# A helical minibinder for a Streptomyces Eco29kI family restriction endonuclease

The starting design is a 72-residue minibinder that lays two helices against a helix and nearby loops of the target, an Eco29kI family restriction endonuclease from Streptomyces.

Target: MDDAADTSGRFDPLRRENLERSVQWALESTPAVPLTSFPAAPVEGLYALYYVGSHSLYRPVSSSACAVPIYVGKSLPSGKSRSGMVIRGSMNRRLRTHLRSLEAVHDLDAQDFLVRYLPVDEIWTIGPERLMIGDHRPVWNVVAEGFGVHTQGSGRAGMTPRTFWDELHPGRPQAERQRDAKLSHTELQRAVRQHFARLADD

Starting binder: MRYSSAGFSRRELRRYYRAYSFLYRAVLRLIRESRAYVRESGDPRAARALERLRRRARILAEAVAYLRRELR

Structure prediction before any mutation:
């Protein structure tokens, strides 16, 4: 909590760290809406996914209070058109790609996910994302990584290991031809359970 | 025109004041909803989340008060 109190004896809400925290808190105060029916978001920003289902691995994070995310991410402008204009709407593309990932795997149900999202300028995405990952340690950001990785590498898939997320949750087409991840499915299940056990001790 | 000790214009201070005030009210609404959920569910994870929201509300109240004083 160092950034909320200046050791010089005066709290300053306009310091960068407090402004970044306020962006995080704004995101966490938005409504949680179903990922399957979120409204179109024509801008970039921050988002967090929340789990409300019954998968045994994720019972510790499953709550309709939507206070602890399973994943935190950001959506930045995807680039420029050939005319040089910034192409907007990348949050829609990013979240739809996440939806397709959840629909592709065999052991998760996309209807069990809610999203909070906040349109914000790209300069304001990195700090608040880092703060949320530090605060919540979302299991898909820090243990079962790879949910946010979307590759279509042709010809080289068999030489690329699956992400931990794909090893734990089989079904994405990108992973079908990839070789085994460095940790097995069983090892990853244990890592997830240990992660939640450590968080419960806090 | 006056400037804060950090060099922000009064227009900038009013913008931050409105933003922090809006966020403060949003957190207060979320606290009310979370109180109801905790009472009905008894979920200890939700109770811990509620305590985090209360800490946020206290910090946001101080931010609003700071900016109100700067704008006087």
């Amino acid at each position: 909590m160092d950034d909320a109190a200046d050791t010089s004896g005066r709290f300053d809400p306009l310091r960068r760290e407090n402004l970044e925290r306020s962006v995080q808190w704004a995101l966490e105060s938005t409504p949680a809406v179903p990922l399957t029916s979120f409204p179109a978001a024509p801008v970039e920003g921050l988002y967090a996914l929340y789990y409300v289902g019954s998968h045994s691995l994720y019972r510790p994070v499953s709550s309709s209070a939507c206070a602890v995310p399973i994943y935190v991410g950001k959506s930045l402008p995807s680039g420029k058109s050939r005319s040089g204009m910034v192409i907007r709407g990348s949050m829609n593309r990013r979240l739809r790609t996440h939806l397709r990932s959840l629909e592709a795997v065999h052991d998760l149900d996309a209807q069990d996910f809610l999203v909070r999202y906040l349109p914000v300028d790209e300069i304001w995405t990195i700090g608040p994302e880092r703060l949320m990952i530090g605060d919540h340690r979302p299991v898909w950001n820090v243990v079962a990584e790879g949910f946010g990785v979307h590759t279509q590498g042709s010809g080289r898939a068999g030489m690329t290991p699956r992400t931990f997320w794909d090893e734990l949750h089989p079904g994405r087409p990108q992973a079908e031809r990839q070789r085994d991840a460095k940790l097995s499915h069983t090892e990853l299940q244990r890592a997830v359970r240990q992660h939640f056990a450590r968080l419960a001790d806090d | 025109m006056r400037y804060s000790s950090a060099g922000f214009s009064r227009r900038e201070l009013r913008r931050y004041y409105r933003a922090y005030s809006f966020l403060y009210r949003a957190v207060l609404r979320l606290i009310r909803e979370s109180r109801a959920y905790v009472r009905e569910s008894g979920d200890p994870r939700a109770a811990r989340a509620l305590e985090r929201l209360r800490r946020r509300a206290r910090i946001l109240a101080e931010a609003v008060a700071y900016l109100r004083r700067e704008l006087r």

On the binder's first helix, Tyr16, Tyr20, Leu23 and Leu30 follow the target from Pro13 to Ser29. Its second helix covers target Phe11 and Trp25, with salt bridges from binder Arg56 to target Glu28 and binder Glu70 to target Arg10.

All structures and binding changes here are computed, with nothing measured in the lab. Each design is built on and compared with the best so far, the incumbent.

## Arg45→Val/Tyr66→Lys

The short version: likely much worse binding. Binder Arg45 hydrogen-bonds to the backbone of target Arg59, Pro60 and Ser62, which valine's side chain cannot do. Lysine replaces a ring lying against target Arg10 and Pro13, possibly adding charge repulsion. No reliable pose emerges, and either swap could be responsible.

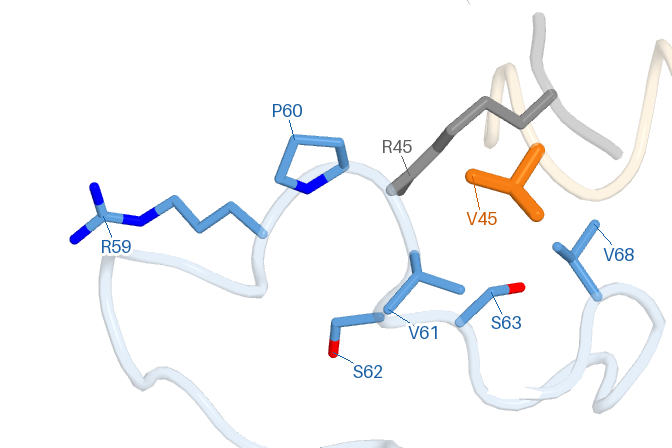
Arg45→Val near target Arg59, Pro60 and Ser62, with the old side chain gray, the new one orange and target residues blue. Each close-up shows one of several predicted models, with close polar atoms joined by dashes; the text counts only contacts that most of the models share.

## Leu13→Lys/Ala26→Leu

This design is predicted to be a far worse binder than the incumbent. Binder Leu13 only grazes target Leu14, as binder Ala26 does target Ser29. Charge beside a leucine may be unwelcome, but such faint contacts don't explain why the placement becomes uncertain.

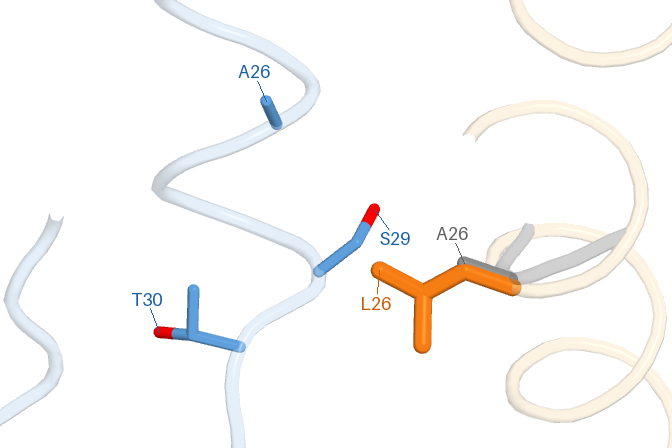
Ala26→Leu overlaid on the earlier pose, near target Ala26, Ser29 and Thr30.

## Ala26→Gly/Arg45→Leu

With these swaps, the binder is expected to bind much less tightly. It has no convincing pose. Glycine tends to loosen a helix, and leucine cannot supply Arg45's hydrogen bonds to the target backbone.

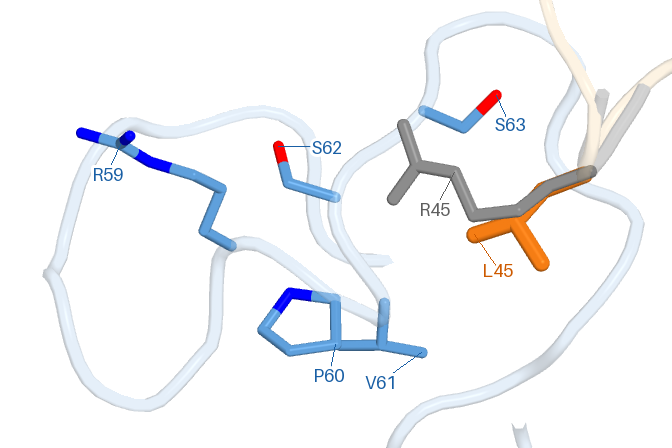
Arg45→Leu overlaid on the earlier pose, near target Arg59 through Ser63.

## Phe8→Leu/Tyr20→Leu

Binding is likely much worse. Binder Phe8 rests on target Leu14, while binder Tyr20 contacts target Pro13, Leu19 and Ser22 and hydrogen-bonds to the Pro13 backbone. Leucines stay hydrophobic but lack the rings and the hydroxyl, which may be why the pose is unresolved.

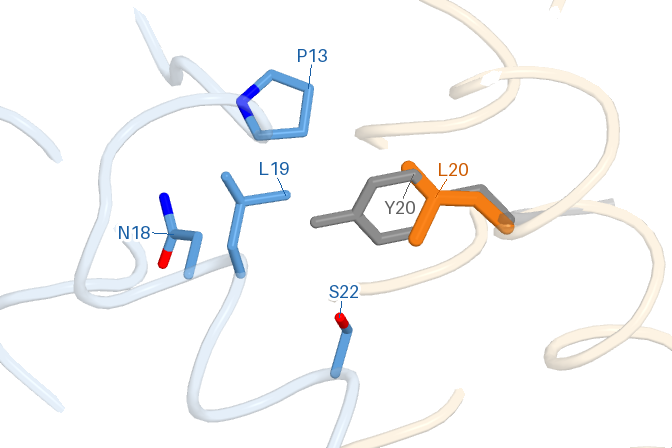
Tyr20→Leu overlaid on the earlier pose, near target Pro13, Leu19 and Ser22.

## Phe22→Tyr/Leu30→Ala

This design is predicted to be a far better binder and becomes the incumbent. Binder Phe22 has no consistent partner, whereas Tyr22 lies against target Leu118 and Pro119 and hydrogen-bonds to the Pro119 backbone. The smaller binder Ala30 keeps contact with target Ser29.

The pose also shifts. Binder Leu13, Tyr16 and Tyr20 gain packing on target Leu14, Trp124 and Phe11, respectively. Binder Leu23 leaves target Trp25, and binder Arg45 loses its bonds to target Arg59 and Pro60. The new hydroxyl may anchor this arrangement and the alanine may make room for it, but neither swap is tested alone.

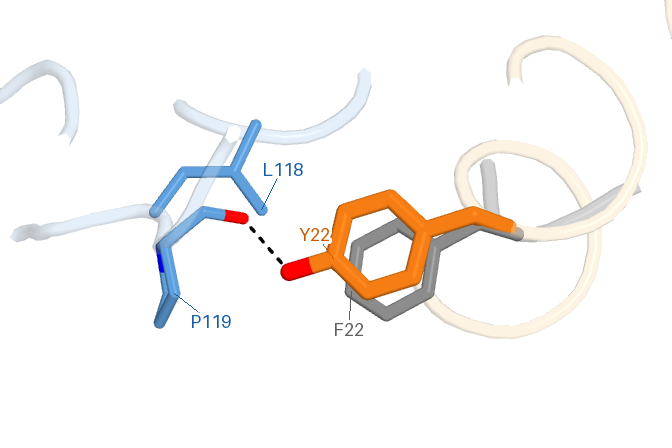
Phe22→Tyr beside target Leu118 and Pro119, with the old binder overlaid on the new pose.

## Tyr22→Asn/Leu60→Met

The binder is now expected to bind far less tightly, with no dependable placement. Asparagine can hydrogen-bond but is probably too short to replace tyrosine at target Leu118 and Pro119. Methionine also puts a floppier chain where binder Leu60 meets target Trp25.

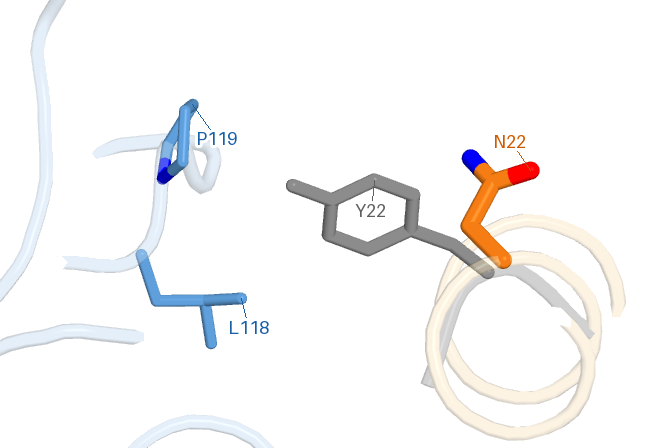
Tyr22→Asn overlaid on the earlier pose, near target Leu118 and Pro119.

## Leu23→Met/Arg56→Leu

In short, likely much worse binding. Binder Leu23 fits against target Ser22, Val23 and Ala26, and binder Arg56 lies on target Trp25 while pairing with Glu28. The swaps reshape the first contact and remove the charge from the second, and the model cannot settle on a pose.

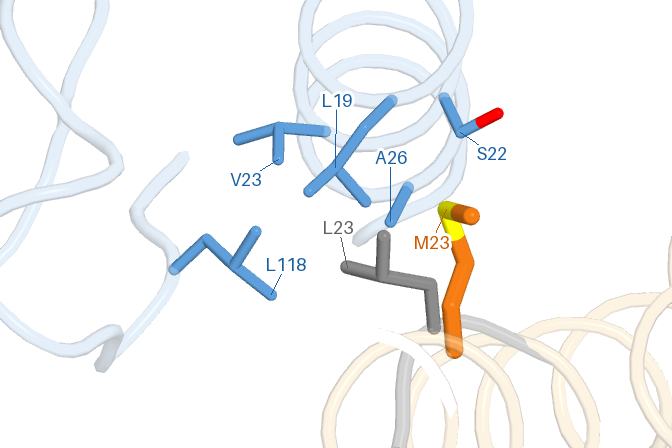
Leu23→Met overlaid on the earlier pose, near target Ser22, Val23 and Ala26.

## Leu13→Ala/Ala30→Lys

Against this target, the design is predicted to bind far worse than the incumbent. Alanine shortens the binder's reach toward target Leu14, and lysine brings bulk and charge next to target Ser29. Without a trustworthy pose, lost packing and crowding both remain guesses.

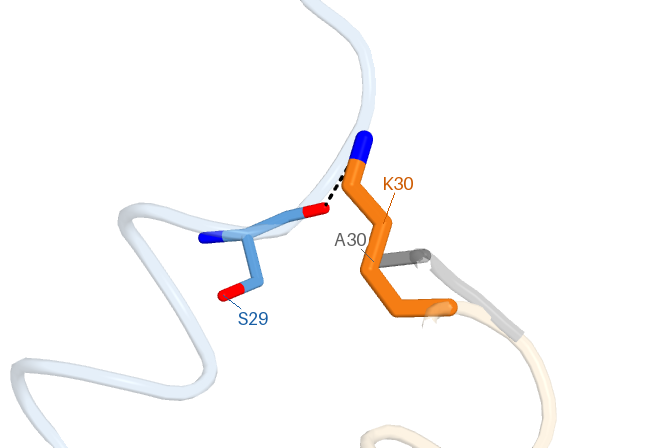
Ala30→Lys beside target Ser29.

## Leu13→Gly/Tyr22→Trp

Expect much weaker binding from this pair. Binder Gly13 loses target Leu14, and binder Trp22 merely brushes target Ala26 instead of engaging Leu118 and Pro119. In the shifted pose, binder Tyr16 loses target Trp124, and binder Tyr20 loses its packing and hydrogen bond with target Leu19.

Binder Leu23 regains target Trp25 and binder Tyr37 packs against target Ser64 and Ala65, apparently without compensating. A larger ring seems a poor substitute for tyrosine, though the glycine may contribute too.

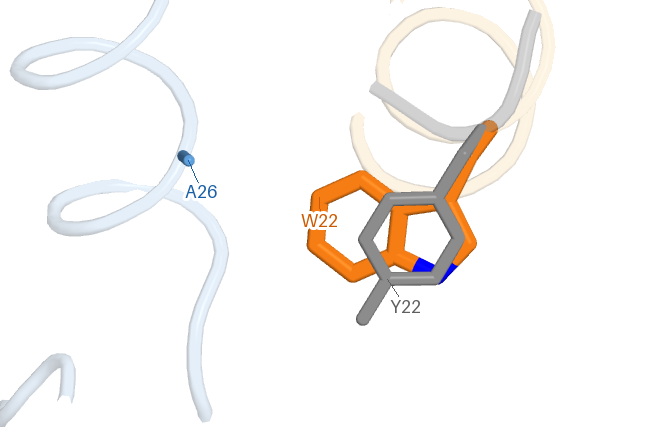
Tyr22→Trp near target Ala26, with the old binder overlaid on the new pose.

## Tyr22→Leu/Ile59→Met

The short version: likely far worse binding, and an uncertain pose. Leucine has no hydroxyl to offer the target's Pro119 backbone. Methionine replaces a compact, branched binder residue that touches target Phe11 and Trp25, so two contact patches change at once.

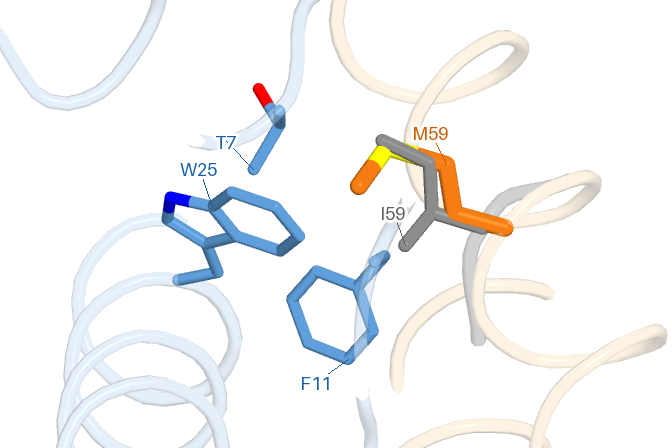
Ile59→Met overlaid on the earlier pose, near target Phe11 and Trp25.

## Tyr3→Trp/Val27→Asn

This design is modelled as a much worse binder than the incumbent. Binder Tyr3 covers target Phe11, Asp12 and Pro13, with a hydrogen bond to the Phe11 backbone, and binder Val27 skims target Ala26 and Ser29. Tryptophan lacks the hydroxyl, and asparagine is polar and a weak helix former. No clear pose is available to separate their effects.

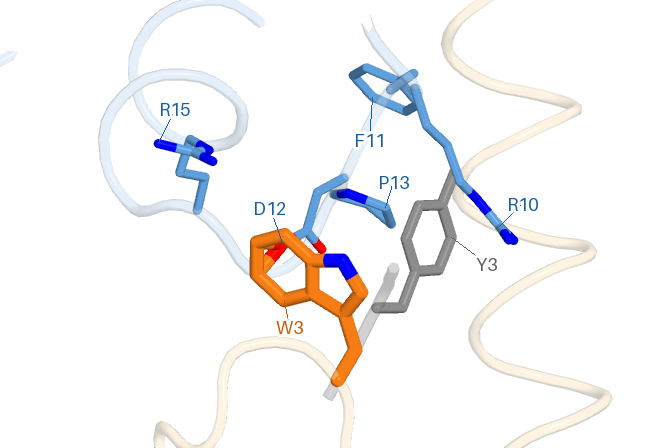
Tyr3→Trp beside target Phe11, Asp12 and Pro13.

## Ala26→Pro/Arg56→Gln

With these swaps, binding is expected to be far weaker. Proline probably disrupts the binder's first helix near target Ala26 and Ser29, while neutral glutamine cannot form the salt bridge to target Glu28. The binder's position is left in doubt.

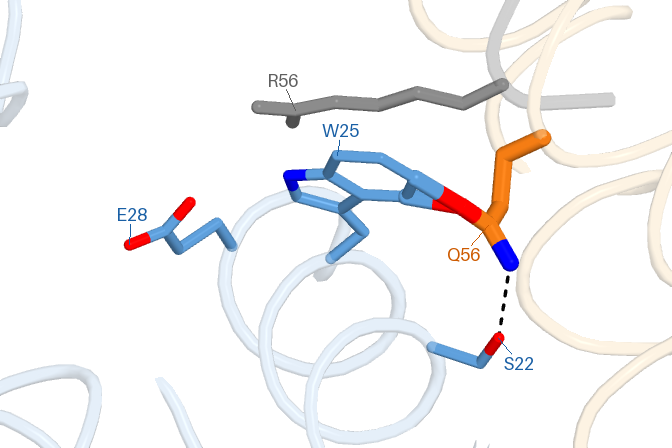
Arg56→Gln beside target Trp25 and Glu28.

## Glu33→Asp/Arg56→Glu

Binding is likely much worse here, with no credible pose. Binder Glu33 has no lasting target contact, so suspicion falls on position 56, where the new negative charge would face target Glu28. Aspartate could also weaken the helix.

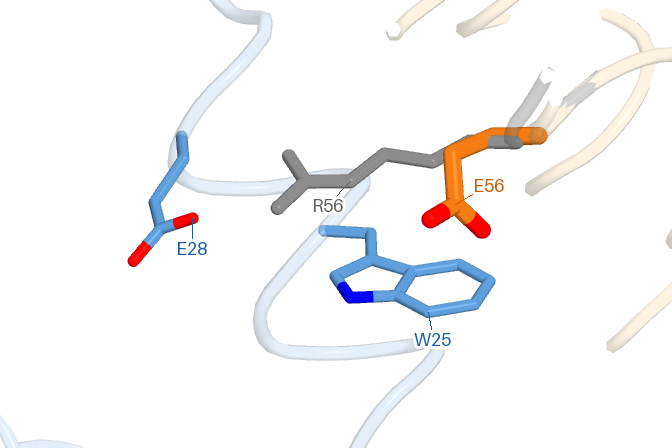
Arg56→Glu overlaid on the earlier pose, near target Trp25 and Glu28.

## Leu60→Ile/Leu67→Ala

The prediction is a far worse binder than the incumbent. Binder Leu60 rests on target Trp25, and binder Leu67 only just reaches target Leu14. Altered branching and lost bulk might disturb packing between the binder's helices, but the interface contacts alone don't explain the unsettled pose.

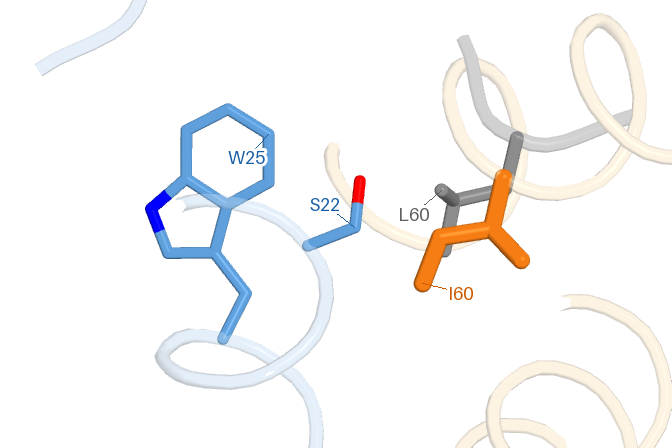
Leu60→Ile beside target Ser22 and Trp25.

## Tyr20→Lys/Tyr22→Ile

This design is expected to bind much less tightly and has no reliable placement. Between them, the two binder tyrosines hydrogen-bond to the backbone of target Pro13, Leu19 and Pro119 and cover a largely nonpolar surface. A flexible charged chain and a short aliphatic one are unlikely to reproduce that.

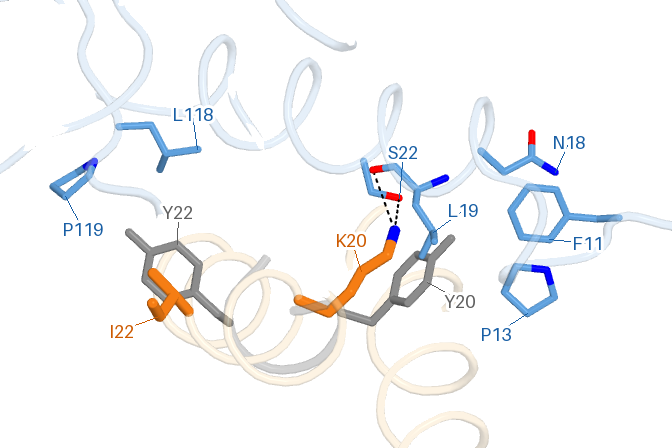
Tyr20→Lys/Tyr22→Ile near target Phe11, Pro13, Leu19, Leu118 and Pro119.

## Ala30→Leu/Ala63→Gly

In brief, likely far worse binding, without a well-defined pose. Leucine restores the starting bulk opposite target Ser29, which may no longer fit. Glycine removes the binder methyl group that touches target Pro13 and may loosen the second helix.

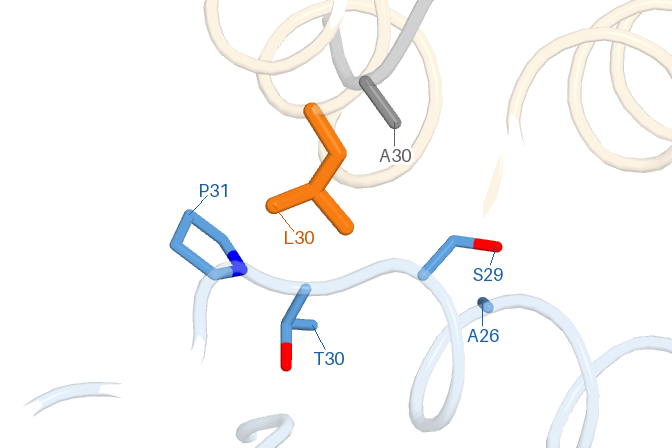
Ala30→Leu beside target Ser29, Thr30 and Pro31.

## Tyr3→Trp/Ala26→Ile

This design is predicted to be a better binder and takes over as the incumbent. Binder Trp3 still covers target Phe11, Asp12 and Pro13, though the hydrogen bond is gone. Binder Ile26 packs against target Ala26 and Leu118, where alanine only grazed Ala26 and Ser29.

Filling that nonpolar gap plausibly helps, but neither swap is isolated. Trp3 also appears in the unfavorable pairing with Val27→Asn, which suggests that the asparagine is the problem there, or that Ile26 offsets a cost here.

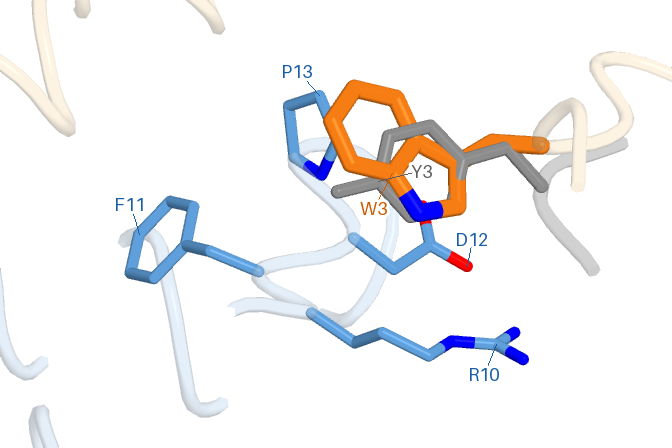
Tyr3→Trp against target Arg10, Phe11, Asp12 and Pro13.

## Tyr16→Met/Ile59→Phe

With these swaps, the binder is expected to bind less tightly. Binder Met16 keeps target Leu14 but loses Leu19 and Trp124. Binder Phe59 retains target Phe11 and Trp25 and adds Asn18. Elsewhere, binder Glu62 gains target Phe11 as binder Tyr20 loses it, and binder Ala19 loses target Leu19. The additions seem not to repay the thinner packing along the first helix.

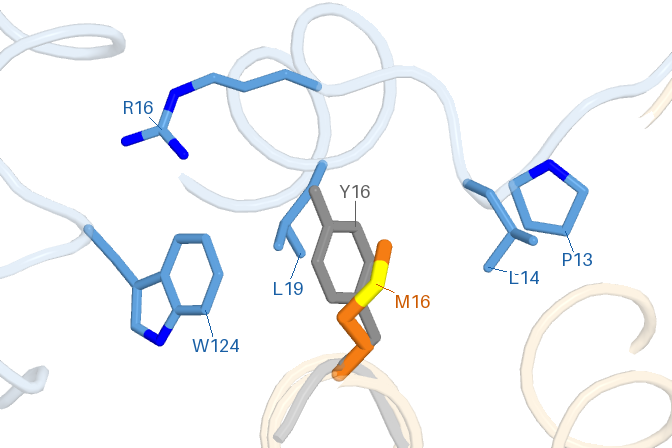
Tyr16→Met near target Leu14, Leu19 and Trp124.

## The best design

The overall best carries Tyr3→Trp/Phe22→Tyr/Ala26→Ile/Leu30→Ala. It is predicted to bind far better than the start, with a confidently modelled interface.

Final binder: MRWSSAGFSRRELRRYYRAYSYLYRIVLRAIRESRAYVRESGDPRAARALERLRRRARILAEAVAYLRRELR

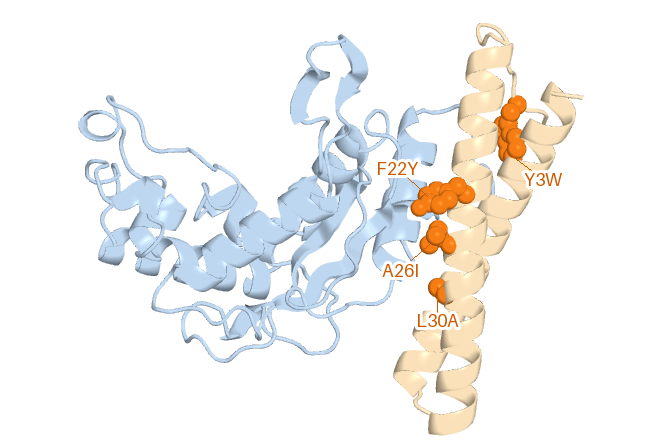
The final complex, with the target pale blue, the binder pale orange and side chains that differ from the start as orange spheres.

## What this target wants

The predictions favor tyrosines at binder positions 16, 20 and 22. Tyr16 spans target Leu14, Leu19 and Trp124, while Tyr20 and Tyr22 combine ring packing with hydrogen bonds to the target backbone at Pro13, Leu19 and Pro119.

Around them, the favored binder has an aromatic at 3 over target Phe11 to Pro13, Phe8 and Leu13 on target Leu14, and Leu23 and Ile26 around target Ala26, with Ile26 also reaching Leu118. Alanine suits 30 and 63. On the second helix, Ile59 meets target Phe11 and Trp25, and Arg56 supplies both packing on Trp25 and a positive charge for Glu28.

The predictions argue against replacing those three tyrosines, neutralizing or reversing the charge at 56, adding bulk at 30, or putting glycine or proline in the helices. Since every swap comes paired with another, these preferences for single positions remain inferences.